# Designing a nanobody against CheR

The target is the chemotaxis protein methyltransferase CheR from Burkholderiales, possibly just one domain of it: MGVEGMQAQAAGDLVVLVVDDNVDAADSLRCLLELLGCTAVTAYDGPSAVQLAAQARVQLAIIDLDLPGFDGCEVLRRLKSDASLAPERAVCLTGQGRSADRQRCLNAGFDEFWSKPLKMTDLSRALVSSQEAMRARLGQRGAVVLDADATERAR

The starting binder is a nanobody: QVQLQESGGGLEQAGDSLRLSCAASGLTSDFFAIGWFRQAPGKEREFVAYINWSINKPYYTNSVKGRFTISRDNAKNTVYLQMNSLKPEDTAVYYCARGDFVIFTSKPEDYDYWGQGTQVTVSS

Folding the sequences together gives this model.
């Protein structure tokens, strides 16, 4: 799937949470996500990120590790502590690639760890993965209902 | 491959205007950023202005806000830096730089490709 296809159609249903205390970086990512057809919500600190996640079902969270208040790992822990807040996928974005930071983020439940600056290839792959996960969850919900009915009838 | 060439530098008086150009070649995607940086003698290279090519949204260092404007021309694959109300402190070699990234950064080490630089000198 090309980037142009993402811009036109593929990302239209995704809600993406962006958390970065650098306002210009967060806002530039929000603008790009909107150009690609996503709904993007931005927060500039940990507590605001948790509040925003409570207001919308987030499919993908892109969270800077270094945040004022509590860090990006703590943000994700709080989101995952409540199934209604948990994003389907979470990416840690960091200016430092230290192995201790990567292990902390893995332990917190991040799916991926990217070094700044954010590359379009990484973003595009994450958006496609999130779209596919969302479609699969919706299809599995329908298939489970159909499978249960079909199994009962066949018996 | 990406190649960048600055032009438009020169000697100006305080209060004058000057427009720098950054011609880019070898572009294979619309998802990149162009930054302008400058380096005065004895100082480190510092951020001046940034534009994301796809979004066409500029960012500026505080000392140039309201005086400098970055813009792009898609047809010519060129980025411009319009520098108005020049001050002696603007004297520097100006570099354009490109990075294959999609969010704002002012760090020179994040940019992959650099032009050779063009001198701007502003006399008092």
């Amino acid at each position: 799937m090309g980037v142009e296809g993402m811009q036109a159609q593929a990302a239209g249903d995704l809600v993406v949470l962006v958390v970065d205390d650098n306002v210009d970086a967060a806002d530039s990512l929000r603008c790009l996500l909107e150009l690609l057809g996503c709904t993007a919500v931005t927060a500039y600190d940990g507590p605001s990120a948790v509040q925003l996640a409570a207001q919308a079902r987030v499919q993908l969270a892109i969270i800077d590790l270094d945040l004022p208040g509590f860090d990006g790992c703590e943000v994700l822990r709080r989101l995952k502590s409540d199934a209604s807040l948990a994003p389907e996928r979470a990416v840690c974005l960091t200016g430092q690639g230290r192995s201790a930071d990567r292990q902390r983020c893995l332990n917190a439940g991040f799916d991926e760890f990217w070094s700044k600056p954010l590359k379009m290839t990484d973003l595009s792959r994450a958006l496609v993965s999130s779209q596919e996960a969302m479609r699969a969850r919706l299809g599995q919900r329908g298939a489970v209902v159909l499978d249960a009915d079909a199994t009962e009838r066949a018996r | 491959q990406v190649q960048l060439q600055e032009s438009g530098g020169g000697l100006e008086q305080a209060g004058d205007s000057l427009r720098l150009s950054c011609a880019a070649s070898g572009l294979t995607s619309d998802f990149f950023a162009i930054g302008w940086f400058r380096q005065a003698p004895g100082k480190e290279r510092e951020f001046v202005a940034y534009i994301n090519w796809s979004i066409n949204k500029p960012y500026y260092t505080n000392s140039v806000k309201g005086r400098f404007t970055i813009s792009r021309d898609n047809a010519k694959n060129t980025v411009y830096l319009q520098m108005n109300s020049l001050k002696p402190e603007d004297t520097a070699v100006y570099y354009c730089a490109r990075g294959d990234f999609v969010i704002f950064t002012s760090k020179p080490e994040d940019y992959d490709y650099w032009g050779q630089g063009t001198q701007v000198t502003v006399s008092s």

The site combines a helical surface, including target Asp24, Ser28, Leu29 and Leu32, with a loop running from Pro117 to Lys119, followed by Met120. Residues are numbered sequentially along each chain, without an antibody numbering scheme.

All structures and binding changes here are computed predictions, not measurements. Each design is built from and compared with the reference, the best design so far, which is initially the starting nanobody.

## Design 1

What does Phe101Glu, in the nanobody's CDR3, do?

Predicted binding is sharply reduced. Phe101 rests against target Pro117, whereas the glutamate variant cannot be placed reliably. A charged group is probably a poor partner for proline's nonpolar ring.

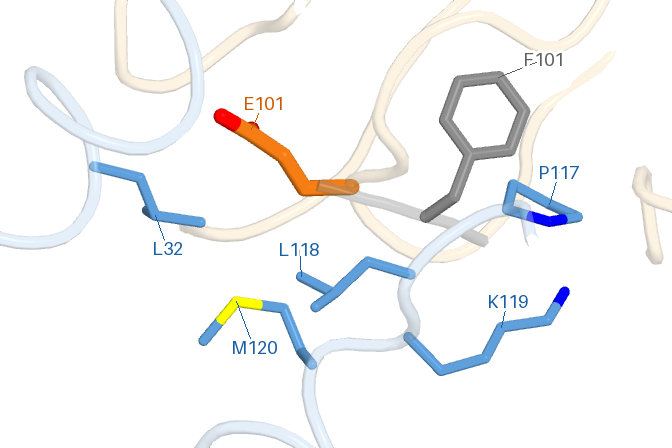
Phe101Glu near target Pro117, Leu118 and Lys119, with the old side chain gray, the new one orange and target residues blue. Throughout, dashed lines are the polar contacts of just the one model drawn; the description keeps to bonds found in a majority of the models.

## Design 2

How do Asp100Glu, Phe101Arg and Phe104Tyr fare together in CDR3?

The combination is computed to be strongly unfavorable. In the reference, Asp100 grazes target Lys119, Phe101 meets Pro117, and Phe104 lies against Asp24 while its backbone hydrogen-bonds to Ser28. The variant has no dependable pose. A charge at 101 is again suspect, but the three effects cannot be separated.

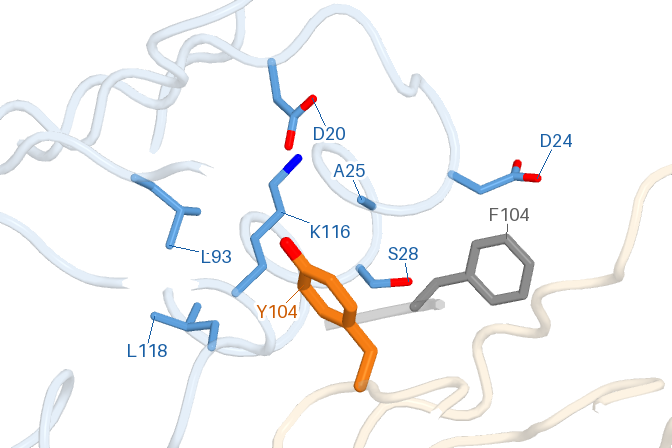
Phe104Tyr near target Asp24, Ala25 and Ser28.

## Design 3

What follows from Ile103Tyr in CDR3?

Predicted binding is reduced. Ile103 makes hydrophobic contact with target Leu29 and Leu118, while the tyrosine variant's placement is uncertain. The larger ring may be hard to accommodate in this version of the nanobody.

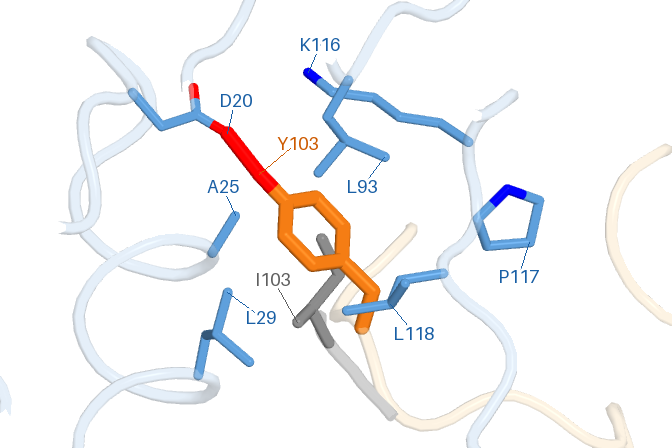
Ile103Tyr near target Leu29, Leu93 and Leu118.

## Design 4

What happens with Phe31Val in CDR1 and Phe104Leu in CDR3?

Predicted binding falls steeply. Phe31 covers target Leu32, Leu36 and Met120, and Phe104 sits against Asp24. With both rings replaced by smaller side chains, no convincing complex emerges. Lost packing is plausible, though either substitution could be responsible.

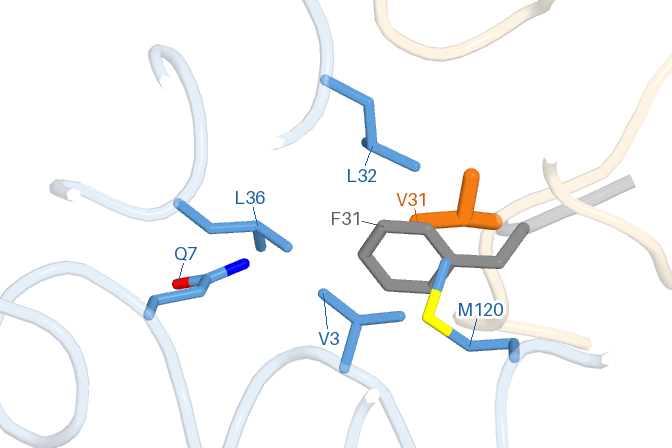
Phe31Val near target Leu32, Leu36 and Met120.

## Design 5

How does the pair Asp100Trp and Phe101Tyr compare?

It is computed to be highly unfavorable, and its binding geometry is unresolved. Tryptophan replaces a small acid near target Lys119, and tyrosine adds a hydroxyl to the ring that meets Pro117. Either the bulk or the polar group might disturb the fit.

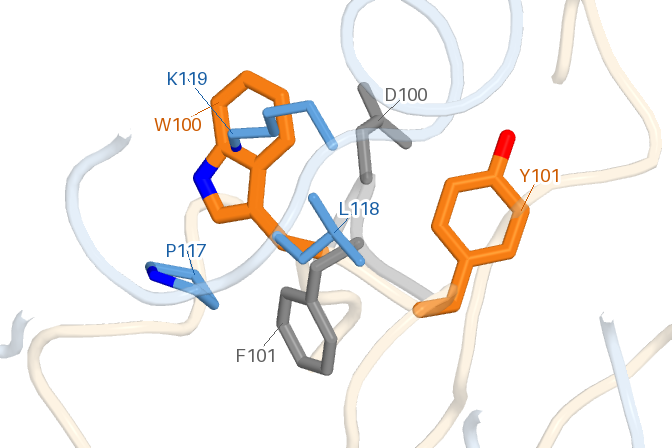
Asp100Trp and Phe101Tyr, overlaid on the reference pose, near target Pro117, Leu118 and Lys119.

## Design 6

What is the effect of Phe31Leu?

Predicted binding is greatly reduced, with no trustworthy pose. Leucine is still hydrophobic, so that property alone seems insufficient against target Leu32, Leu36 and Met120. The size or flat shape of an aromatic ring probably matters.

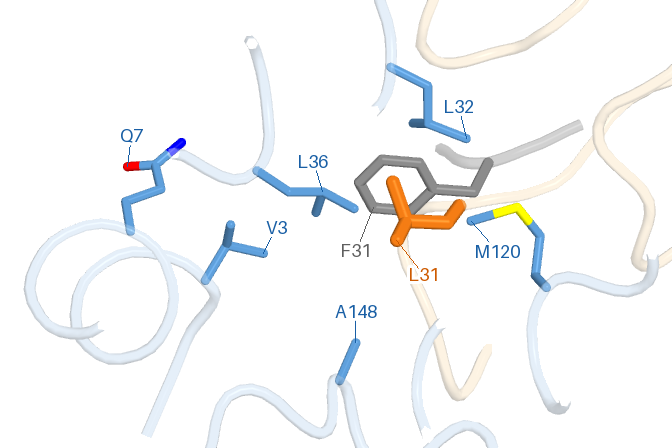
Phe31Leu near target Leu32, Leu36 and Met120.

## Design 7

What does Ile55Ser do in CDR2?

It is computed to be very unfavorable. Ile55 nestles against target Cys31 and Leu32, whereas the serine variant finds no clear placement. Serine likely offers too little nonpolar surface for this part of the helix.

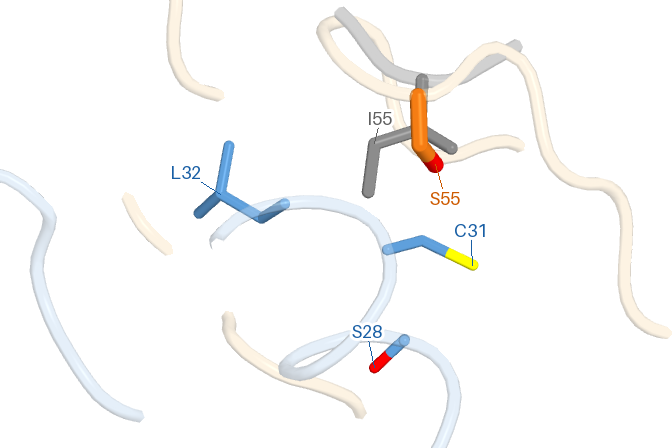
Ile55Ser, overlaid on the reference pose, near target Ser28, Cys31 and Leu32.

## Design 8

How does Phe104Trp fare?

Predicted binding is essentially unchanged, and the reference stays. Trp104 keeps neither the contact with target Asp24 nor the backbone hydrogen bond to Ser28. Binder Tyr59 also loses Ser28 and Ile103 loses Leu29, while Ile55 gains Ser28. The contacts do not explain why these losses are tolerated.

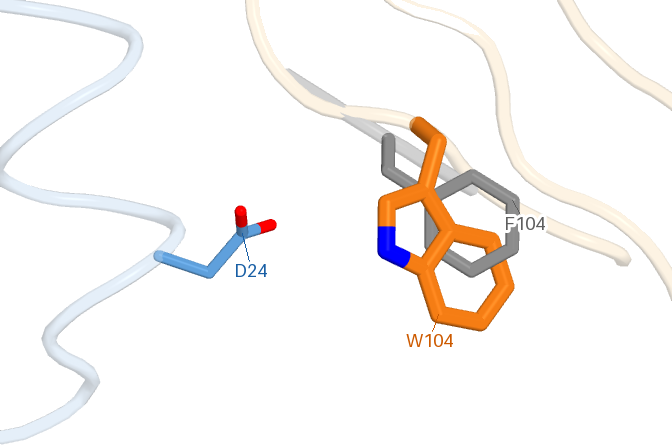
Phe104Trp near target Asp24, with the earlier binder overlaid on the new pose.

## Design 9

What comes of combining Asp100Pro and Ile103Phe?

Predicted binding is much reduced, and the pose is uncertain. Proline constrains the CDR3 backbone near target Lys119, while phenylalanine enlarges the side chain that meets Leu29 and Leu118. Either could misalign the loop.

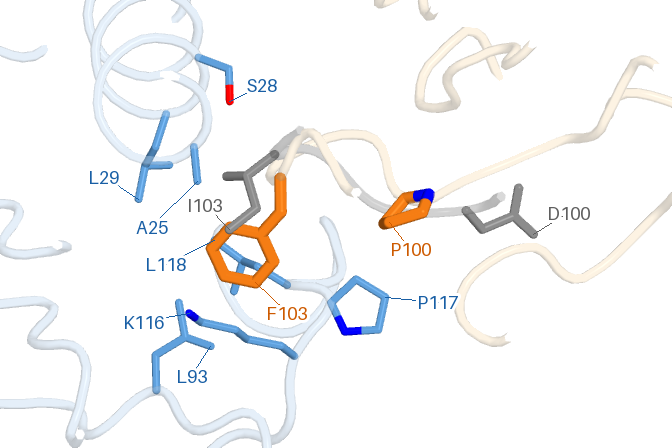
Ile103Phe and Asp100Pro, overlaid on the reference pose, near target Leu29, Pro117 and Leu118.

## Design 10

What about Phe101Met together with Ile103Tyr?

Predicted binding is about the same, so neither is adopted. Met101 preserves the contact with target Pro117, and Tyr103 retains Leu29 and Leu118 while adding Ala25. Since Ile103Tyr alone is computed to be unfavorable, flexible methionine may help the loop accommodate the ring.

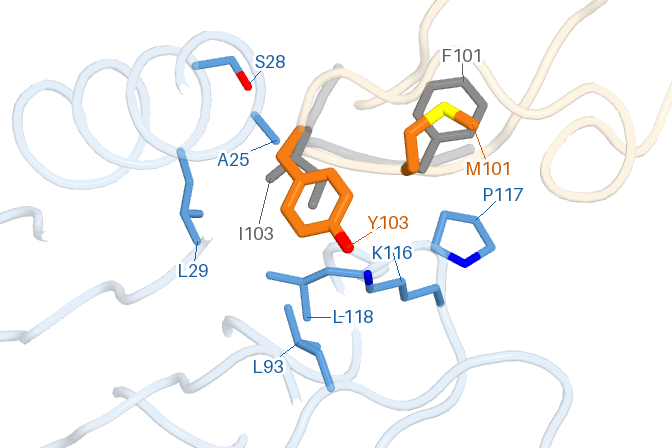
Ile103Tyr and Phe101Met near target Ala25, Leu29, Pro117 and Leu118.

## Design 11

What does Tyr59Asp, in CDR2, change?

Predicted binding is reduced. Tyr59 lies against target Asp24 and Ser28 and hydrogen-bonds to the Ser28 backbone. Asp59 instead brings a negative charge close to Asp24, which probably repels it.

Binder Ile103 also loses Leu29, and Phe104 loses Asp24 and Ser28. Gains elsewhere, including a salt bridge from binder Lys57 to Asp24 and a backbone hydrogen bond from Asp100 to Met120, apparently do not compensate.

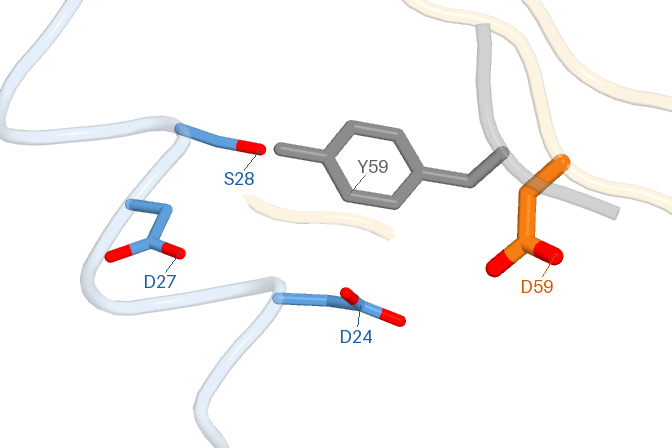
Tyr59Asp near target Asp24, Asp27 and Ser28.

## Design 12

How do Phe31Tyr, Ser54Val in CDR2 and Ile103Tyr fare together?

Predicted binding is improved, and this design becomes the reference. Tyr31 keeps target Met120 but gives up Leu32 and Leu36. Val54 packs against Leu35, which serine only brushes. Tyr103 retains Leu29 and Leu118, adds Ala25, Leu93 and Lys116, and hydrogen-bonds to Asp20.

Given Design 3, the gain appears to depend on the substitution at 31, at 54 or at both, but their shares are unknown.

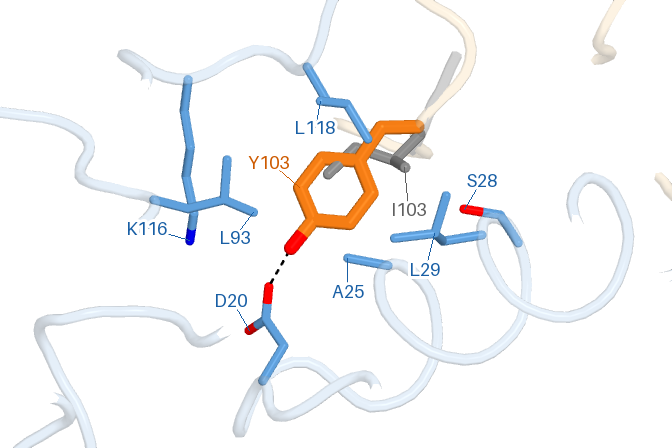
Ile103Tyr near target Asp20, Ala25, Leu29, Leu93, Lys116 and Leu118.

## Design 13

What does Tyr103Val do to this reference?

It is computed to be favorable and is carried forward. Val103 keeps target Ala25, Leu29 and Leu118 while giving up Leu93, Lys116 and the hydrogen bond to Asp20. Those extra contacts seem dispensable, and a compact side chain may seat more easily between helix and loop.

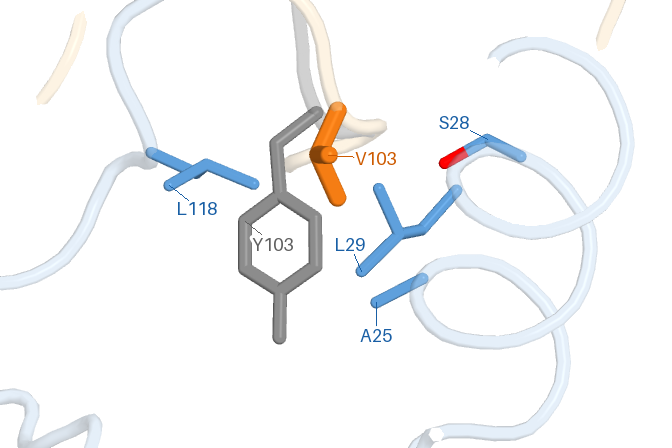
Tyr103Val near target Ala25, Leu29 and Leu118, with the earlier binder overlaid on the new pose.

## Design 14

What is the effect of Phe101Asp?

Predicted binding is reduced. Asp101 still touches target Pro117 and adds both packing and a hydrogen bond to the backbone at Leu118. However, binder Asp110 loses Pro117, and Asp100 loses a backbone hydrogen bond to Lys119. As with glutamate, the cost of placing a charge against a nonpolar surface may dominate.

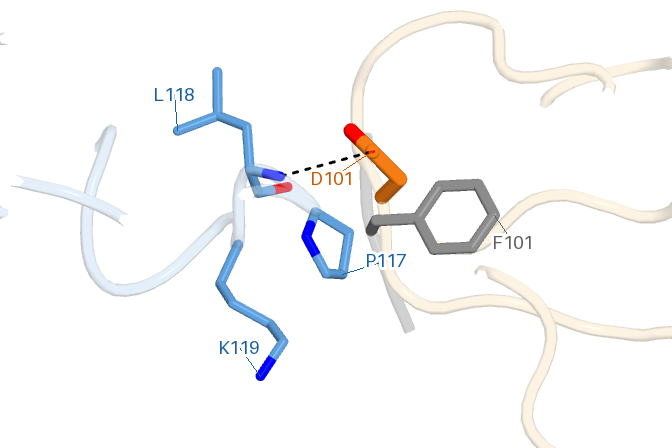
Phe101Asp near target Pro117, Leu118 and Lys119.

## Design 15

What follows from Asn52Ser in CDR2?

Predicted binding is improved, making this the reference. Neither side chain touches the target consistently, and the backbone hydrogen bond from binder Asp100 to target Lys119 disappears. The contacts do not account for the gain, which might reflect a change in CDR2 shape.

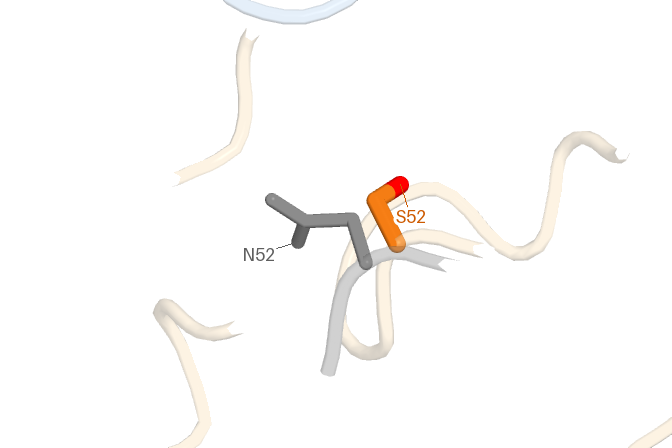
Asn52Ser, with no target residue near enough to draw.

## Design 16

How do Ile55Thr and Val103Ala fare together?

The pair is computed to be favorable, and both are kept. Thr55 holds target Leu32 but releases Cys31, while Ala103 holds Leu118 but releases Ala25 and Leu29. Binder Val54 shifts from Leu35 to Leu32, and Asp100 forms a salt bridge with Lys119.

Smaller side chains may let the loops settle differently, and threonine retains a methyl group that serine lacks. Neither substitution can be credited alone.

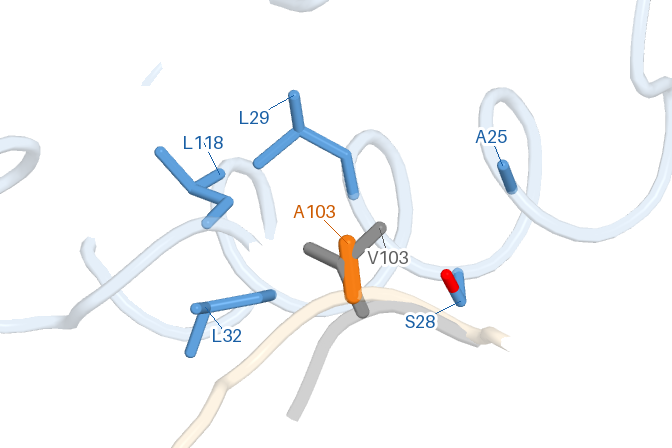
Val103Ala near target Ala25, Leu29 and Leu118.

## Design 17

What does Phe101Met do in this background?

Predicted binding is effectively unchanged, so Phe101 stays. Methionine maintains the contact with target Pro117, suggesting that a sizable nonpolar side chain suffices without a ring. The salt bridge from binder Asp100 to target Lys119 is lost at no evident cost.

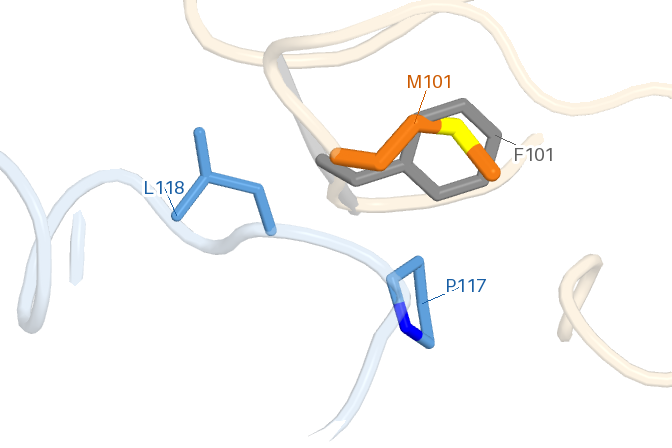
Phe101Met near target Pro117 and Leu118, with the earlier binder overlaid on the new pose.

## The resulting nanobody

Design 16 is the best overall: QVQLQESGGGLEQAGDSLRLSCAASGLTSDYFAIGWFRQAPGKEREFVAYISWVTNKPYYTNSVKGRFTISRDNAKNTVYLQMNSLKPEDTAVYYCARGDFVAFTSKPEDYDYWGQGTQVTVSS

It differs from the start by Phe31Tyr, Asn52Ser, Ser54Val, Ile55Thr and Ile103Ala. Its predicted binding is greatly improved, and its interface is modelled with confidence.

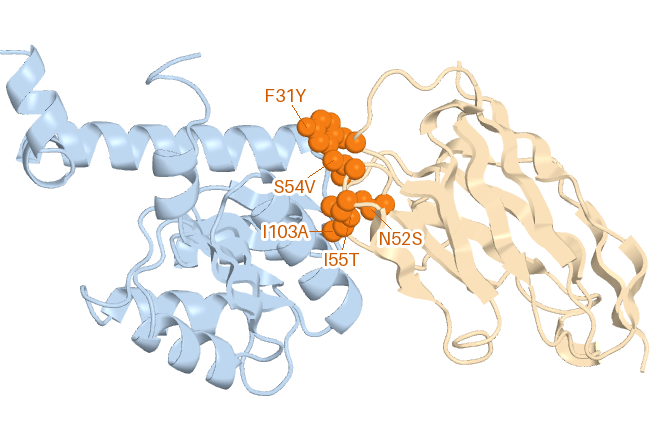
The final complex, with the target pale blue, the binder pale orange and side chains that differ from the start as orange spheres.

## What this target wants

Along the target's loop, the predictions favor nonpolar packing from CDR3. Binder position 101 suits phenylalanine or methionine against Pro117, and position 103 suits a small side chain, valine or alanine, against Leu118. Binder Val102, never varied, touches target Leu32, Leu118 and Met120 and pairs its backbone with that of Leu118. Asp100 complements target Lys119, although that salt bridge appears optional.

Elsewhere, the predictions favor an aromatic residue at binder position 31 against target Met120, and branched side chains at 54 and 55 against Leu32. Binder Tyr59 and Phe104 cover target Asp24 and hydrogen-bond to Ser28, with tryptophan tolerated at 104, while Lys57 pairs with target Asp27. Serine is preferred to asparagine at 52 for reasons that remain unclear.

The predictions argue against acids at binder positions 59 and 101, leucine at 31 and serine at 55. A ring at 103 is tolerated only in some backgrounds, and its additional contacts are no guarantee of better predicted binding.